# A nanobody against a DUF4440 domain-containing protein

A phenylalanine on one strand of the target, a DUF4440 domain-containing protein from Bacteroidota, lay among hydrophobic side chains where the nanobody's CDR2 loop met it. All structures and outcomes described here came from model predictions, and none from experiment.

Target sequence: MSSIILNEQKILDIENQLREAMQKSDVGILDQLLHDDLLFVLSDGEVITKEMDLETHRSGNLVLEEITSSIDSVKQIGENVVVTLSSKIKGKMLEQNFEGNFRYLRVWKMFDGQLKVIAGSCVAI

Starting nanobody: QVQLQESGGGLVQAGGSLRLSCAASGSTSYIPIGGWYRQAPGKQREFVAISFMWMAVYAGSVKGRFTISRDNAKNTVYLQMNSLEPEDTAVYYCNVVIRSTEYWGQGTQVTVSA

Structure prediction before any mutation:
Amino acid sequence: MSSIILNEQKILDIENQLREAMQKSDVGILDQLLHDDLLFVLSDGEVITKEMDLETHRSGNLVLEEITSSIDSVKQIGENVVVTLSSKIKGKMLEQNFEGNFRYLRVWKMFDGQLKVIAGSCVAI
Amino acid sequence: QVQLQESGGGLVQAGGSLRLSCAASGSTSYIPIGGWYRQAPGKQREFVAISFMWMAVYAGSVKGRFTISRDNAKNTVYLQMNSLEPEDTAVYYCNVVIRSTEYWGQGTQVTVSA
Repeated sequence: MSSIILNEQKILDIENQLREAMQKSDVGILDQLLHDDLLFVLSDGEVITKEMDLETHRSGNLVLEEITSSIDSVKQIGENVVVTLSSKIKGKMLEQNFEGNFRYLRVWKMFDGQLKVIAGSCVAI
Repeated sequence: QVQLQESGGGLVQAGGSLRLSCAASGSTSYIPIGGWYRQAPGKQREFVAISFMWMAVYAGSVKGRFTISRDNAKNTVYLQMNSLEPEDTAVYYCNVVIRSTEYWGQGTQVTVSA
């Protein structure tokens, strides 16, 4: 199997697509960008699945009003791309405003010509 | 049906600490959103803290003194209350939201004496 070399612009584009889908709570696009077997580790040590993440968006309990992101590093390892990024996030949870800064790690993998997130984590900074 | 049981309230002197617990039982194995509200006599119920996914949000009056946390192995939400003041005297209610359905505890009294 040949490795696919991805340039930084492709990673910027897919991360922007993910960010926009999260801001819009676009479950259809999130479903396309997230692998069915995704595991994500939250800063409190909780592990969530794709379906738990999609349900949060479907419920309307979480509204992400602003996400400002900056990619910190990108490393391609075979068919996987590991991204770290910093985000400032503003939003509402059950009518309570919040704002915070976070460092994310995401692992993207190519499946039939489409990148999907297979793993990730975030921590507060 | 999810049922919530609060514990840990009581009488404490100003400057003291209490830890409230809210254990969930029934048809849940995961608490995605957990929170605490309080109601002083003659006042409306007010927001105290909420924990979700990667962060917690606090009312301005308790920020820096209270800490919310979750233990999903025990299906429990906690509120650590430090540096308590008489103004913190209230009935504290646990709130859990699962798939847009809200569940409420019956409340636990916290009384902070001067």

Numbering is sequential along each chain, without an antibody scheme. That phenylalanine was target F98, contacted by binder F52, M55 and V57. Each round altered the parent sequence, meaning the best design up to that point, and every substitution was in the binder.

## CDR2 and the hydrophobic patch

Round 1 combined W54->Y and V97->S. W54 had touched target L62, L64, F102 and C122 and made a backbone hydrogen bond to S43, while V97 had rested on target L94. Predicted binding deteriorated, and no reliable pose emerged. Both substitutions added a hydroxyl near hydrophobic surface, but their effects could not be separated.

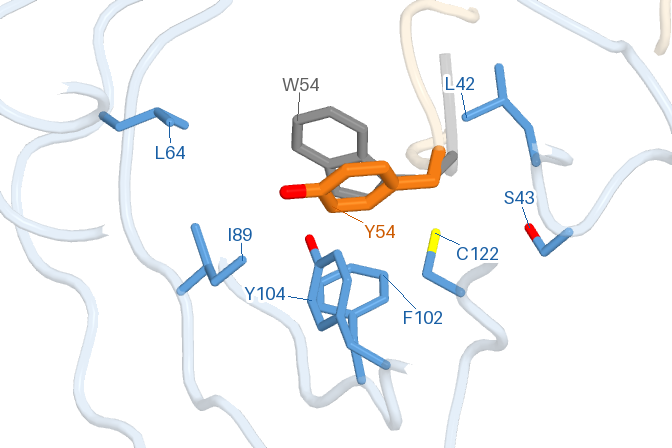
W54->Y laid onto the parent's pose near target S43, L64, F102 and C122, with the old side chain gray, the new one orange and target residues blue. Throughout, dashed lines are the polar contacts of just the one model drawn; only those that persist from model to model count as bonds in the text.

Round 2 paired F52->L with M53->E. F52 had contacted target L62, M93 and F98, and M53 had met target I48 and T56. Modeling suggested a large loss of affinity, with no dependable placement. A carboxylate near target I48 and D53 may have been unfavorable, though the lost ring could equally have been responsible.

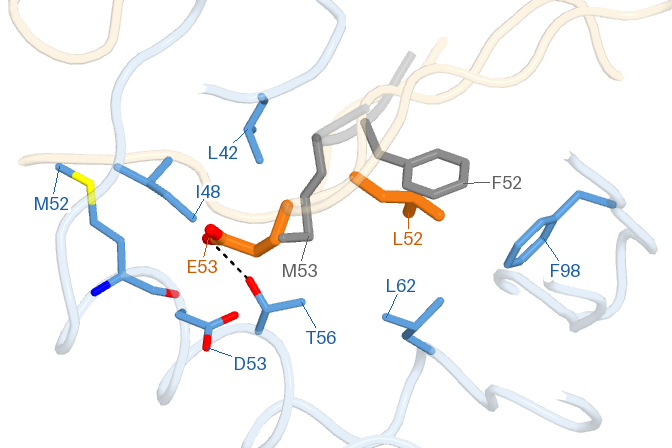
M53->E and F52->L near target I48, D53, T56, L62 and F98.

Round 3 made F52->N, W54->F and M55->G, changing the residues over the patch formed by target L62, M93, F98 and F102. The variant roughly matched the parent sequence in the predictions. N52 kept target L62 and M93, G55 only grazed the surface, and F54 lost the S43 bond but reached target I89 and F98. The new ring may have covered some of what its neighbors gave up.

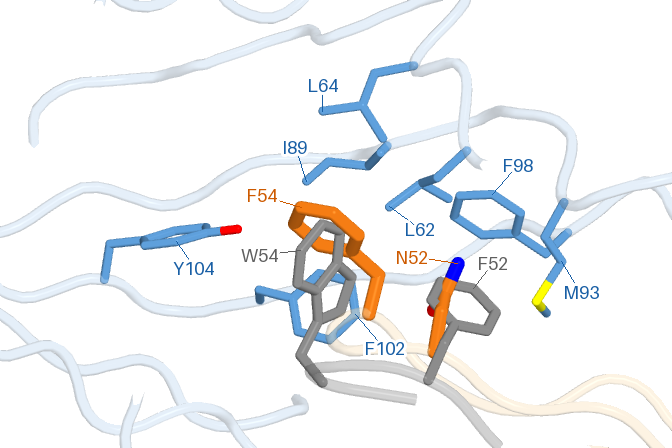
W54->F and F52->N among target L62, I89, M93, F98 and F102.

Round 4 tested F52->L alone, removing the ring from target L62, M93 and F98. The complex was predicted to be far less stable, and its pose was unresolved. This substitution was therefore enough to account for round 2. Since the flat amide of asparagine had been tolerated, at least in combination, shape probably mattered more here than hydrophobicity.

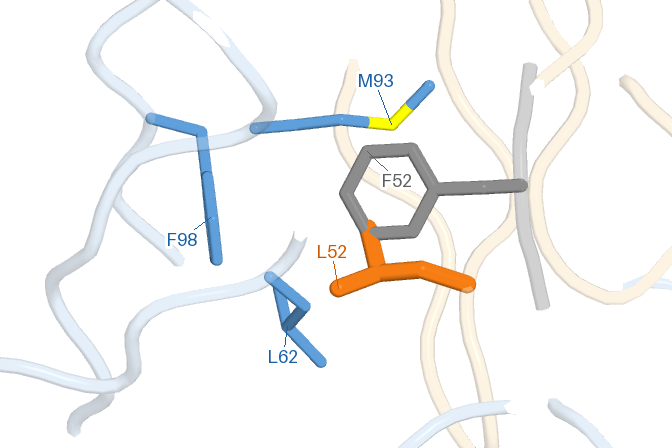
F52->L beside target L62, M93 and F98.

## CDR1, CDR3 and the neighboring CDR2 contacts

Round 5 introduced I33->V and S100->G. I33 had leaned on target M93, and S100 had hydrogen-bonded to the backbone of target S59. In silico, affinity hardly changed. V33 still reached M93, whereas G100 merely brushed the target, so the serine's bond appeared dispensable.

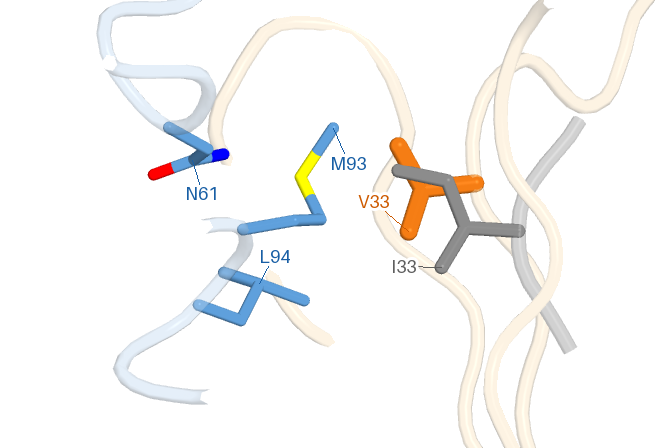
I33->V near target N61, M93 and L94.

Round 6 brought V97->I, at the contact with target L94, and S100->R, at the bond to target S59. Predicted binding remained comparable. I97 kept L94, R100 bonded to the backbone of target R58, and binder R99 gained a salt bridge to target E55, while W54 lost target L62. Polar contacts at this rim probably competed with water and yielded little.

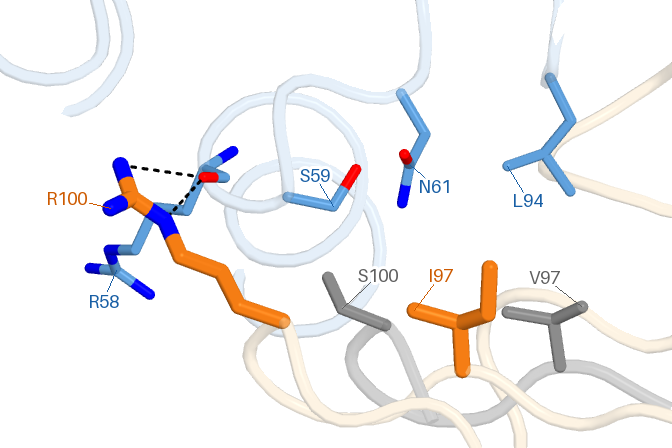
S100->R and V97->I near target R58, S59, N61 and L94.

Round 7 combined I33->V and F52->H, whose original residues shared target M93, with W54->Y at the contact with target L64 and F102. Modeling suggested that the binder retained its affinity. V33 added target L94, and H52 preserved all the phenylalanine's partners, consistent with a preference for flat side chains. Y54 exchanged target S43, F102 and C122 for M22, I89 and Y104. Its tolerance here cast suspicion on V97->S in round 1, although the backgrounds differed.

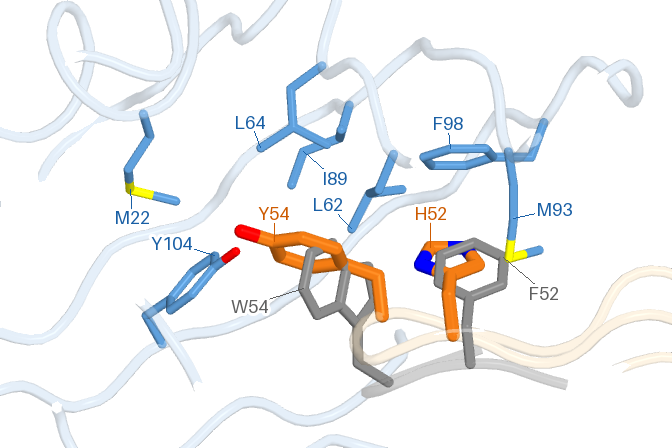
W54->Y and F52->H among target M22, L62, I89, M93, F98 and Y104.

Round 8 made F52->V, M55->R and S100->Q. Both CDR2 residues had touched target F98, M55 had also covered target F102, and S100 had bonded to target S59. The variant was predicted to fall far short of the parent sequence and could not be placed with confidence. A branched residue at 52 or a charge against the phenylalanines could have been the cause.

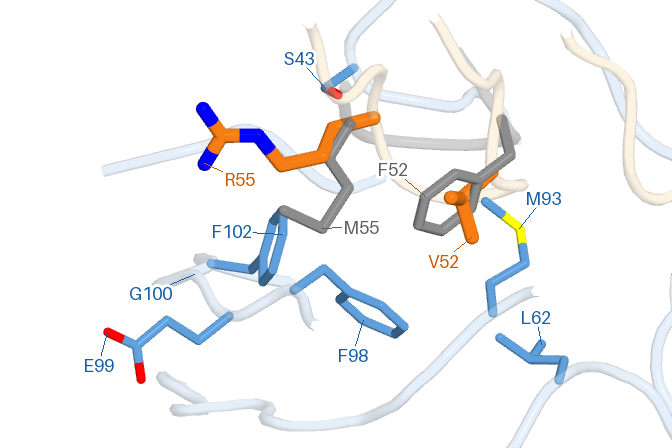
M55->R and F52->V near target M93, F98, E99 and F102.

Round 9 paired V57->P, at the contact with target F98, and S100->Y, beside target S59. The modeled complex was less stable and had no clear pose. Proline may have distorted the end of CDR2, but the bulky tyrosine could not be excluded.

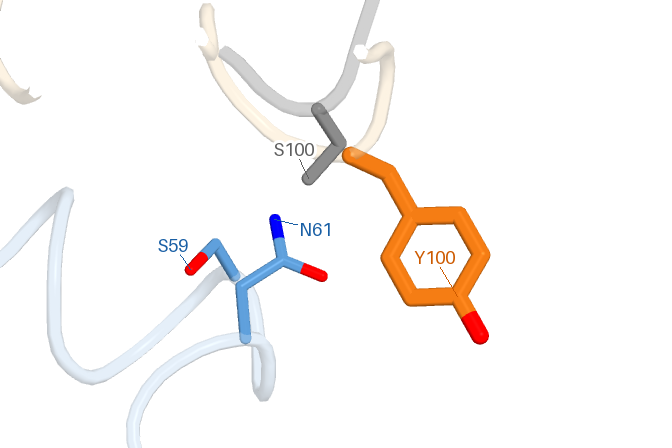
S100->Y beside target S59 and N61.

Round 10 combined Y30->A, I33->Q and S100->Y, whose original residues had met target M52, M93 and S59, respectively. In silico, affinity dropped sharply, and no credible arrangement was found. Giving up hydrophobic cover on both methionines was a plausible cause, though the tyrosine again confounded the result.

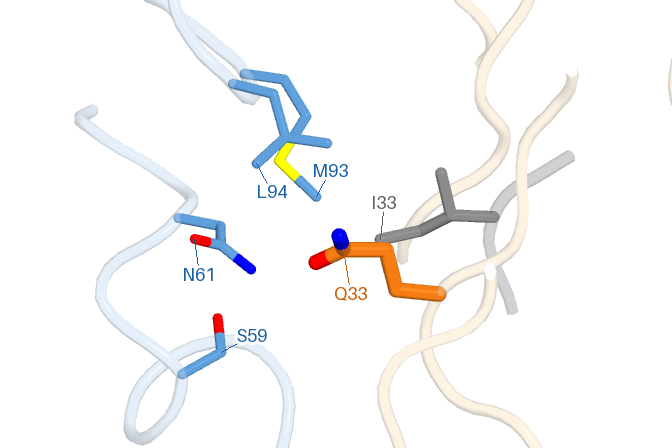
I33->Q near target S59, N61, M93 and L94.

## The contacts with target M52 and M93

Round 11 made Y30->F, against target M52, and F52->Y, against target L62, M93 and F98. Predicted binding deteriorated, leaving the pose uncertain. Only hydroxyl groups had changed, so position 52 may have lacked room for one, or position 30 may have needed its own.

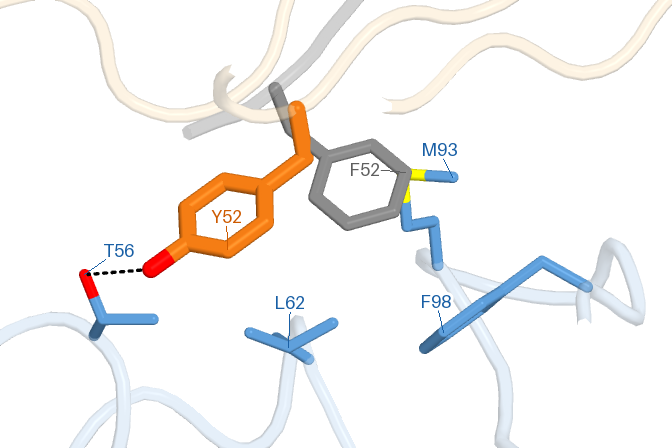
F52->Y near target T56, L62, M93 and F98.

Round 12 tested I33->L alone, at the contact with target M93. Modeling suggested that the binder lost affinity, and it gave no trustworthy pose. Because valine had been tolerated, the position seemed to prefer branching at the beta carbon, perhaps to support the loop's conformation.

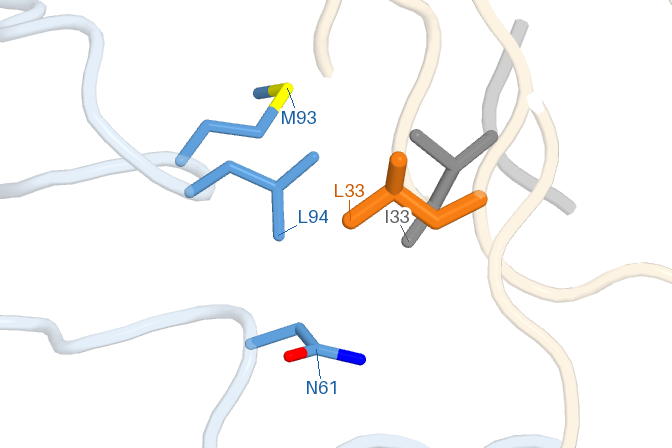
I33->L near target N61, M93 and L94.

Round 13 introduced F52->Y and V57->G, both at contacts with target F98, and S100->A, at the bond to target S59. The variant underperformed the parent sequence in the predictions and lacked a settled pose. This reinforced doubts about tyrosine at 52, although glycine at 57 also removed a hydrophobic contact.

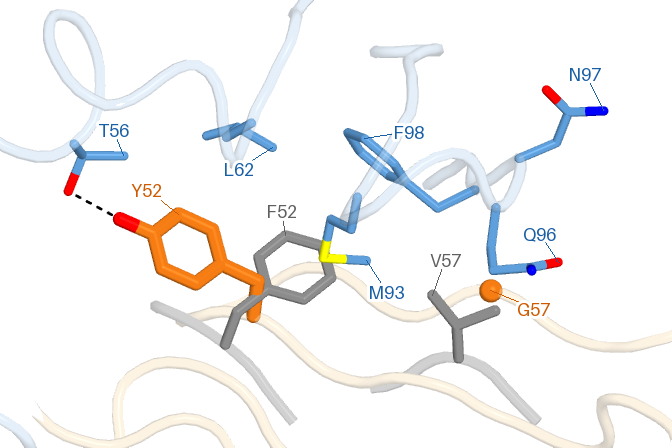
F52->Y and V57->G near target L62, M93, Q96 and F98.

## CDR2 between target S43 and F98

Round 14 paired W54->L with V57->I. W54 had bonded to target S43 and reached L62, L64, F102 and C122, while V57 had touched target F98. The complex was predicted to be far more stable, and this variant became the parent sequence. L54 kept the backbone bond and lay against target F98 and F102, while I57 spanned target Q96 and F98. Binder M53 gained target L42, and V97 lost target L94. A closer fit around F98 was a likely reason, but neither substitution was tested alone.

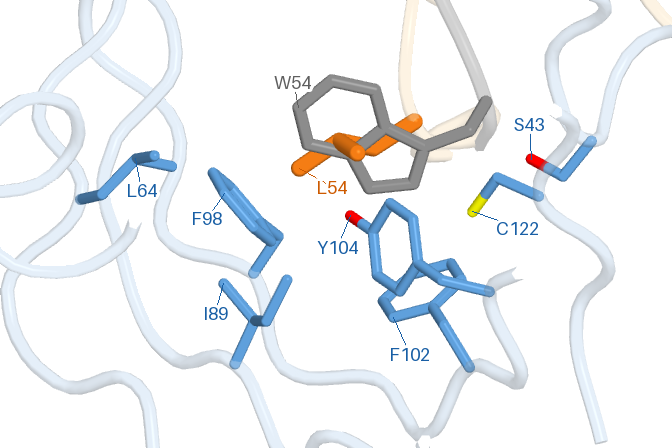
W54->L among target S43, L64, F98, F102 and C122.

Round 15 made Y30->L, at target M52, together with L54->M and M55->Y, both over target F98 and F102. In silico, affinity fell. The pose shifted, with M54 reaching target L42, Y104 and C122, Y55 adding target I89, and L30 adding target E51. The bond to target S43 and the salt bridge from binder R70 to target D44 disappeared, and the new packing apparently did not repay their loss.

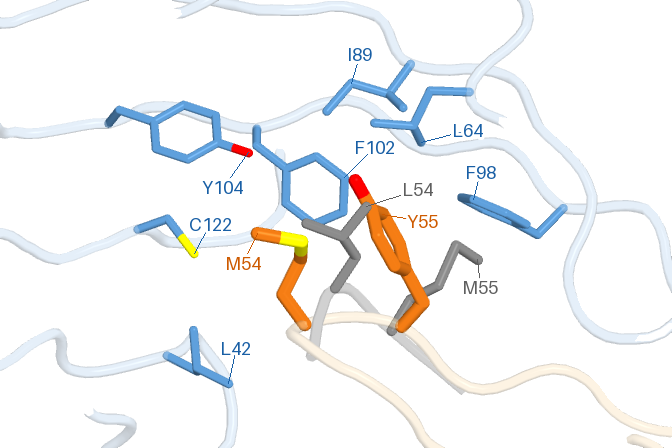
L54->M and M55->Y near target L42, I89, F98, F102 and Y104.

Round 16 tested M53->G alone, removing a side chain that had touched target L42 and T56. Predicted binding improved, and the substitution was carried forward. G53 formed backbone-to-backbone hydrogen bonds with target S43 and D44. Glycine's small size and conformational freedom probably let the main chain align with this target loop.

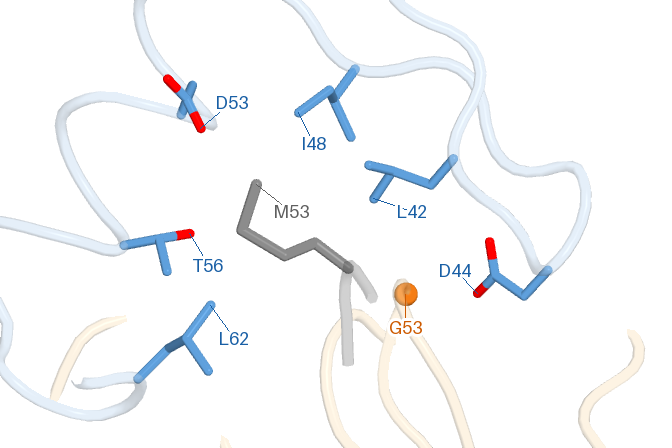
M53->G near target L42, D44, I48 and T56.

Round 17 combined F52->N, L54->W and R99->S. F52 had touched target L62, M93 and F98, L54 had touched target F98 and F102, and R99 had met target E55 and bonded to N61. Modeling suggested a loss of affinity. W54 hydrogen-bonded to target S43 and Y104, but neither it nor N52 contacted F98. S99 scarcely reached E55, and binder N72 lost its bond to target E46. Uncovering F98 may have mattered, since F54 had covered it when asparagine was tolerated in round 3.

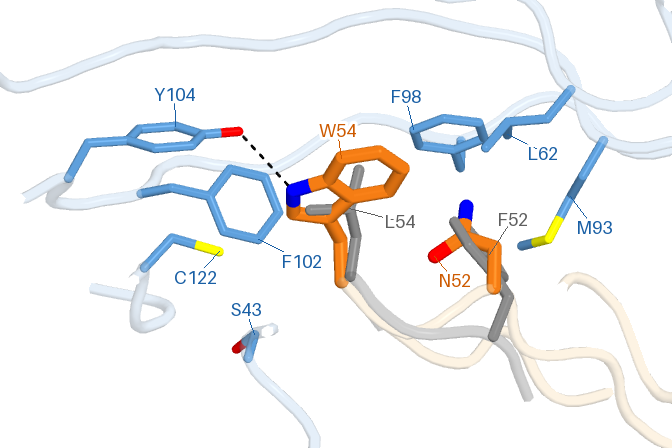
L54->W and F52->N among target S43, L62, M93, F98, F102 and Y104.

Round 18 paired F52->R with I57->L. Both original residues had flanked target F98, with I57 also touching target Q96. The variant was predicted to trail the parent sequence by a wide margin, with no convincing pose. A long, charged side chain probably suited the hydrophobic site at 52 poorly, and losing the beta branch at 57 may have contributed.

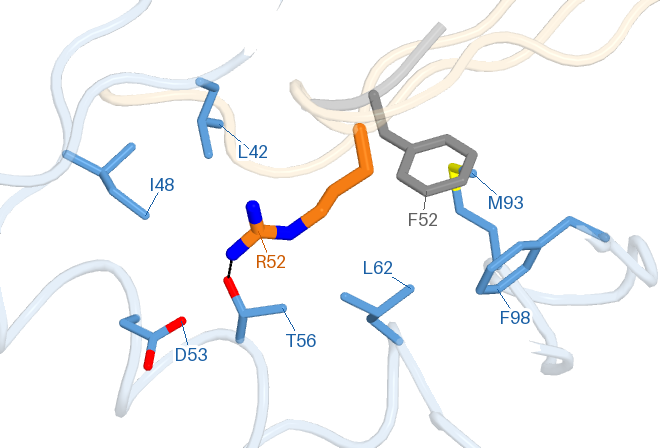
F52->R near target D53, T56, L62, M93 and F98.

## The periphery of the interface

Round 19 made P32->A, A56->P and E102->Q, at positions that had no consistent contact with the target. The modeled complex was more stable, and all three were kept. Only Q102 approached the target, lightly, at L94. Binder I33, I50 and M55 gained target L94, Q96 and F102, respectively, while I33 lost target N61 and R99 lost target E55 and N61. These contacts did not clearly explain the gain, which might have reflected loop conformation or the removal of a negative charge.

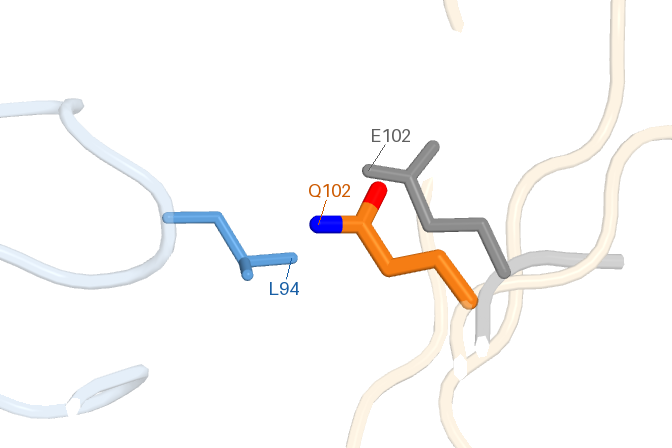
E102->Q beside target L94.

## What the target wants from a binder

The best design came from round 19 and carried P32->A, M53->G, W54->L, A56->P, V57->I and E102->Q. It was predicted to bind far better than the starting nanobody, with a confidently modeled interface.

Final sequence: QVQLQESGGGLVQAGGSLRLSCAASGSTSYIAIGGWYRQAPGKQREFVAISFGLMPIYAGSVKGRFTISRDNAKNTVYLQMNSLEPEDTAVYYCNVVIRSTQYWGQGTQVTVSA

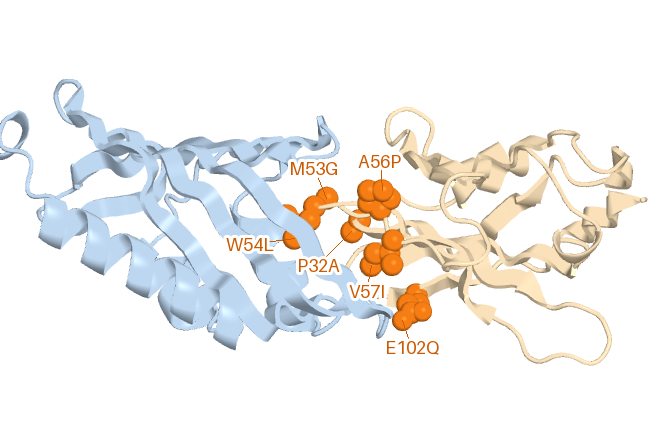
The whole final complex, with the target pale blue, the binder pale orange and the side chains that differ from the start as orange spheres.

The predictions favored hydrophobic cover on target M93, L94, F98 and F102, mostly from CDR2. Binder position 52 suited a flat side chain no larger than phenylalanine. Leucine at 54 and isoleucine at 57 were favored as a pair, with M55 between them, and position 33 suited isoleucine or valine. At 53, the predictions preferred glycine, whose backbone bonded to target S43 and D44.

Around this core, binder Y30 covered target I48 and M52, while framework residues R70 and N72 paired with target D44 and E46. Those framework positions were never varied, and position 100 accepted both glycine and arginine with little predicted effect.

The clearest substitutions to avoid were leucine at 52 and at 33, each unfavorable on its own. With less certainty, because they came in combinations, the predictions also disfavored tyrosine or valine at 52, charged residues at 52, 53 and 55, and replacing the beta-branched residue at 57 with proline, glycine or leucine.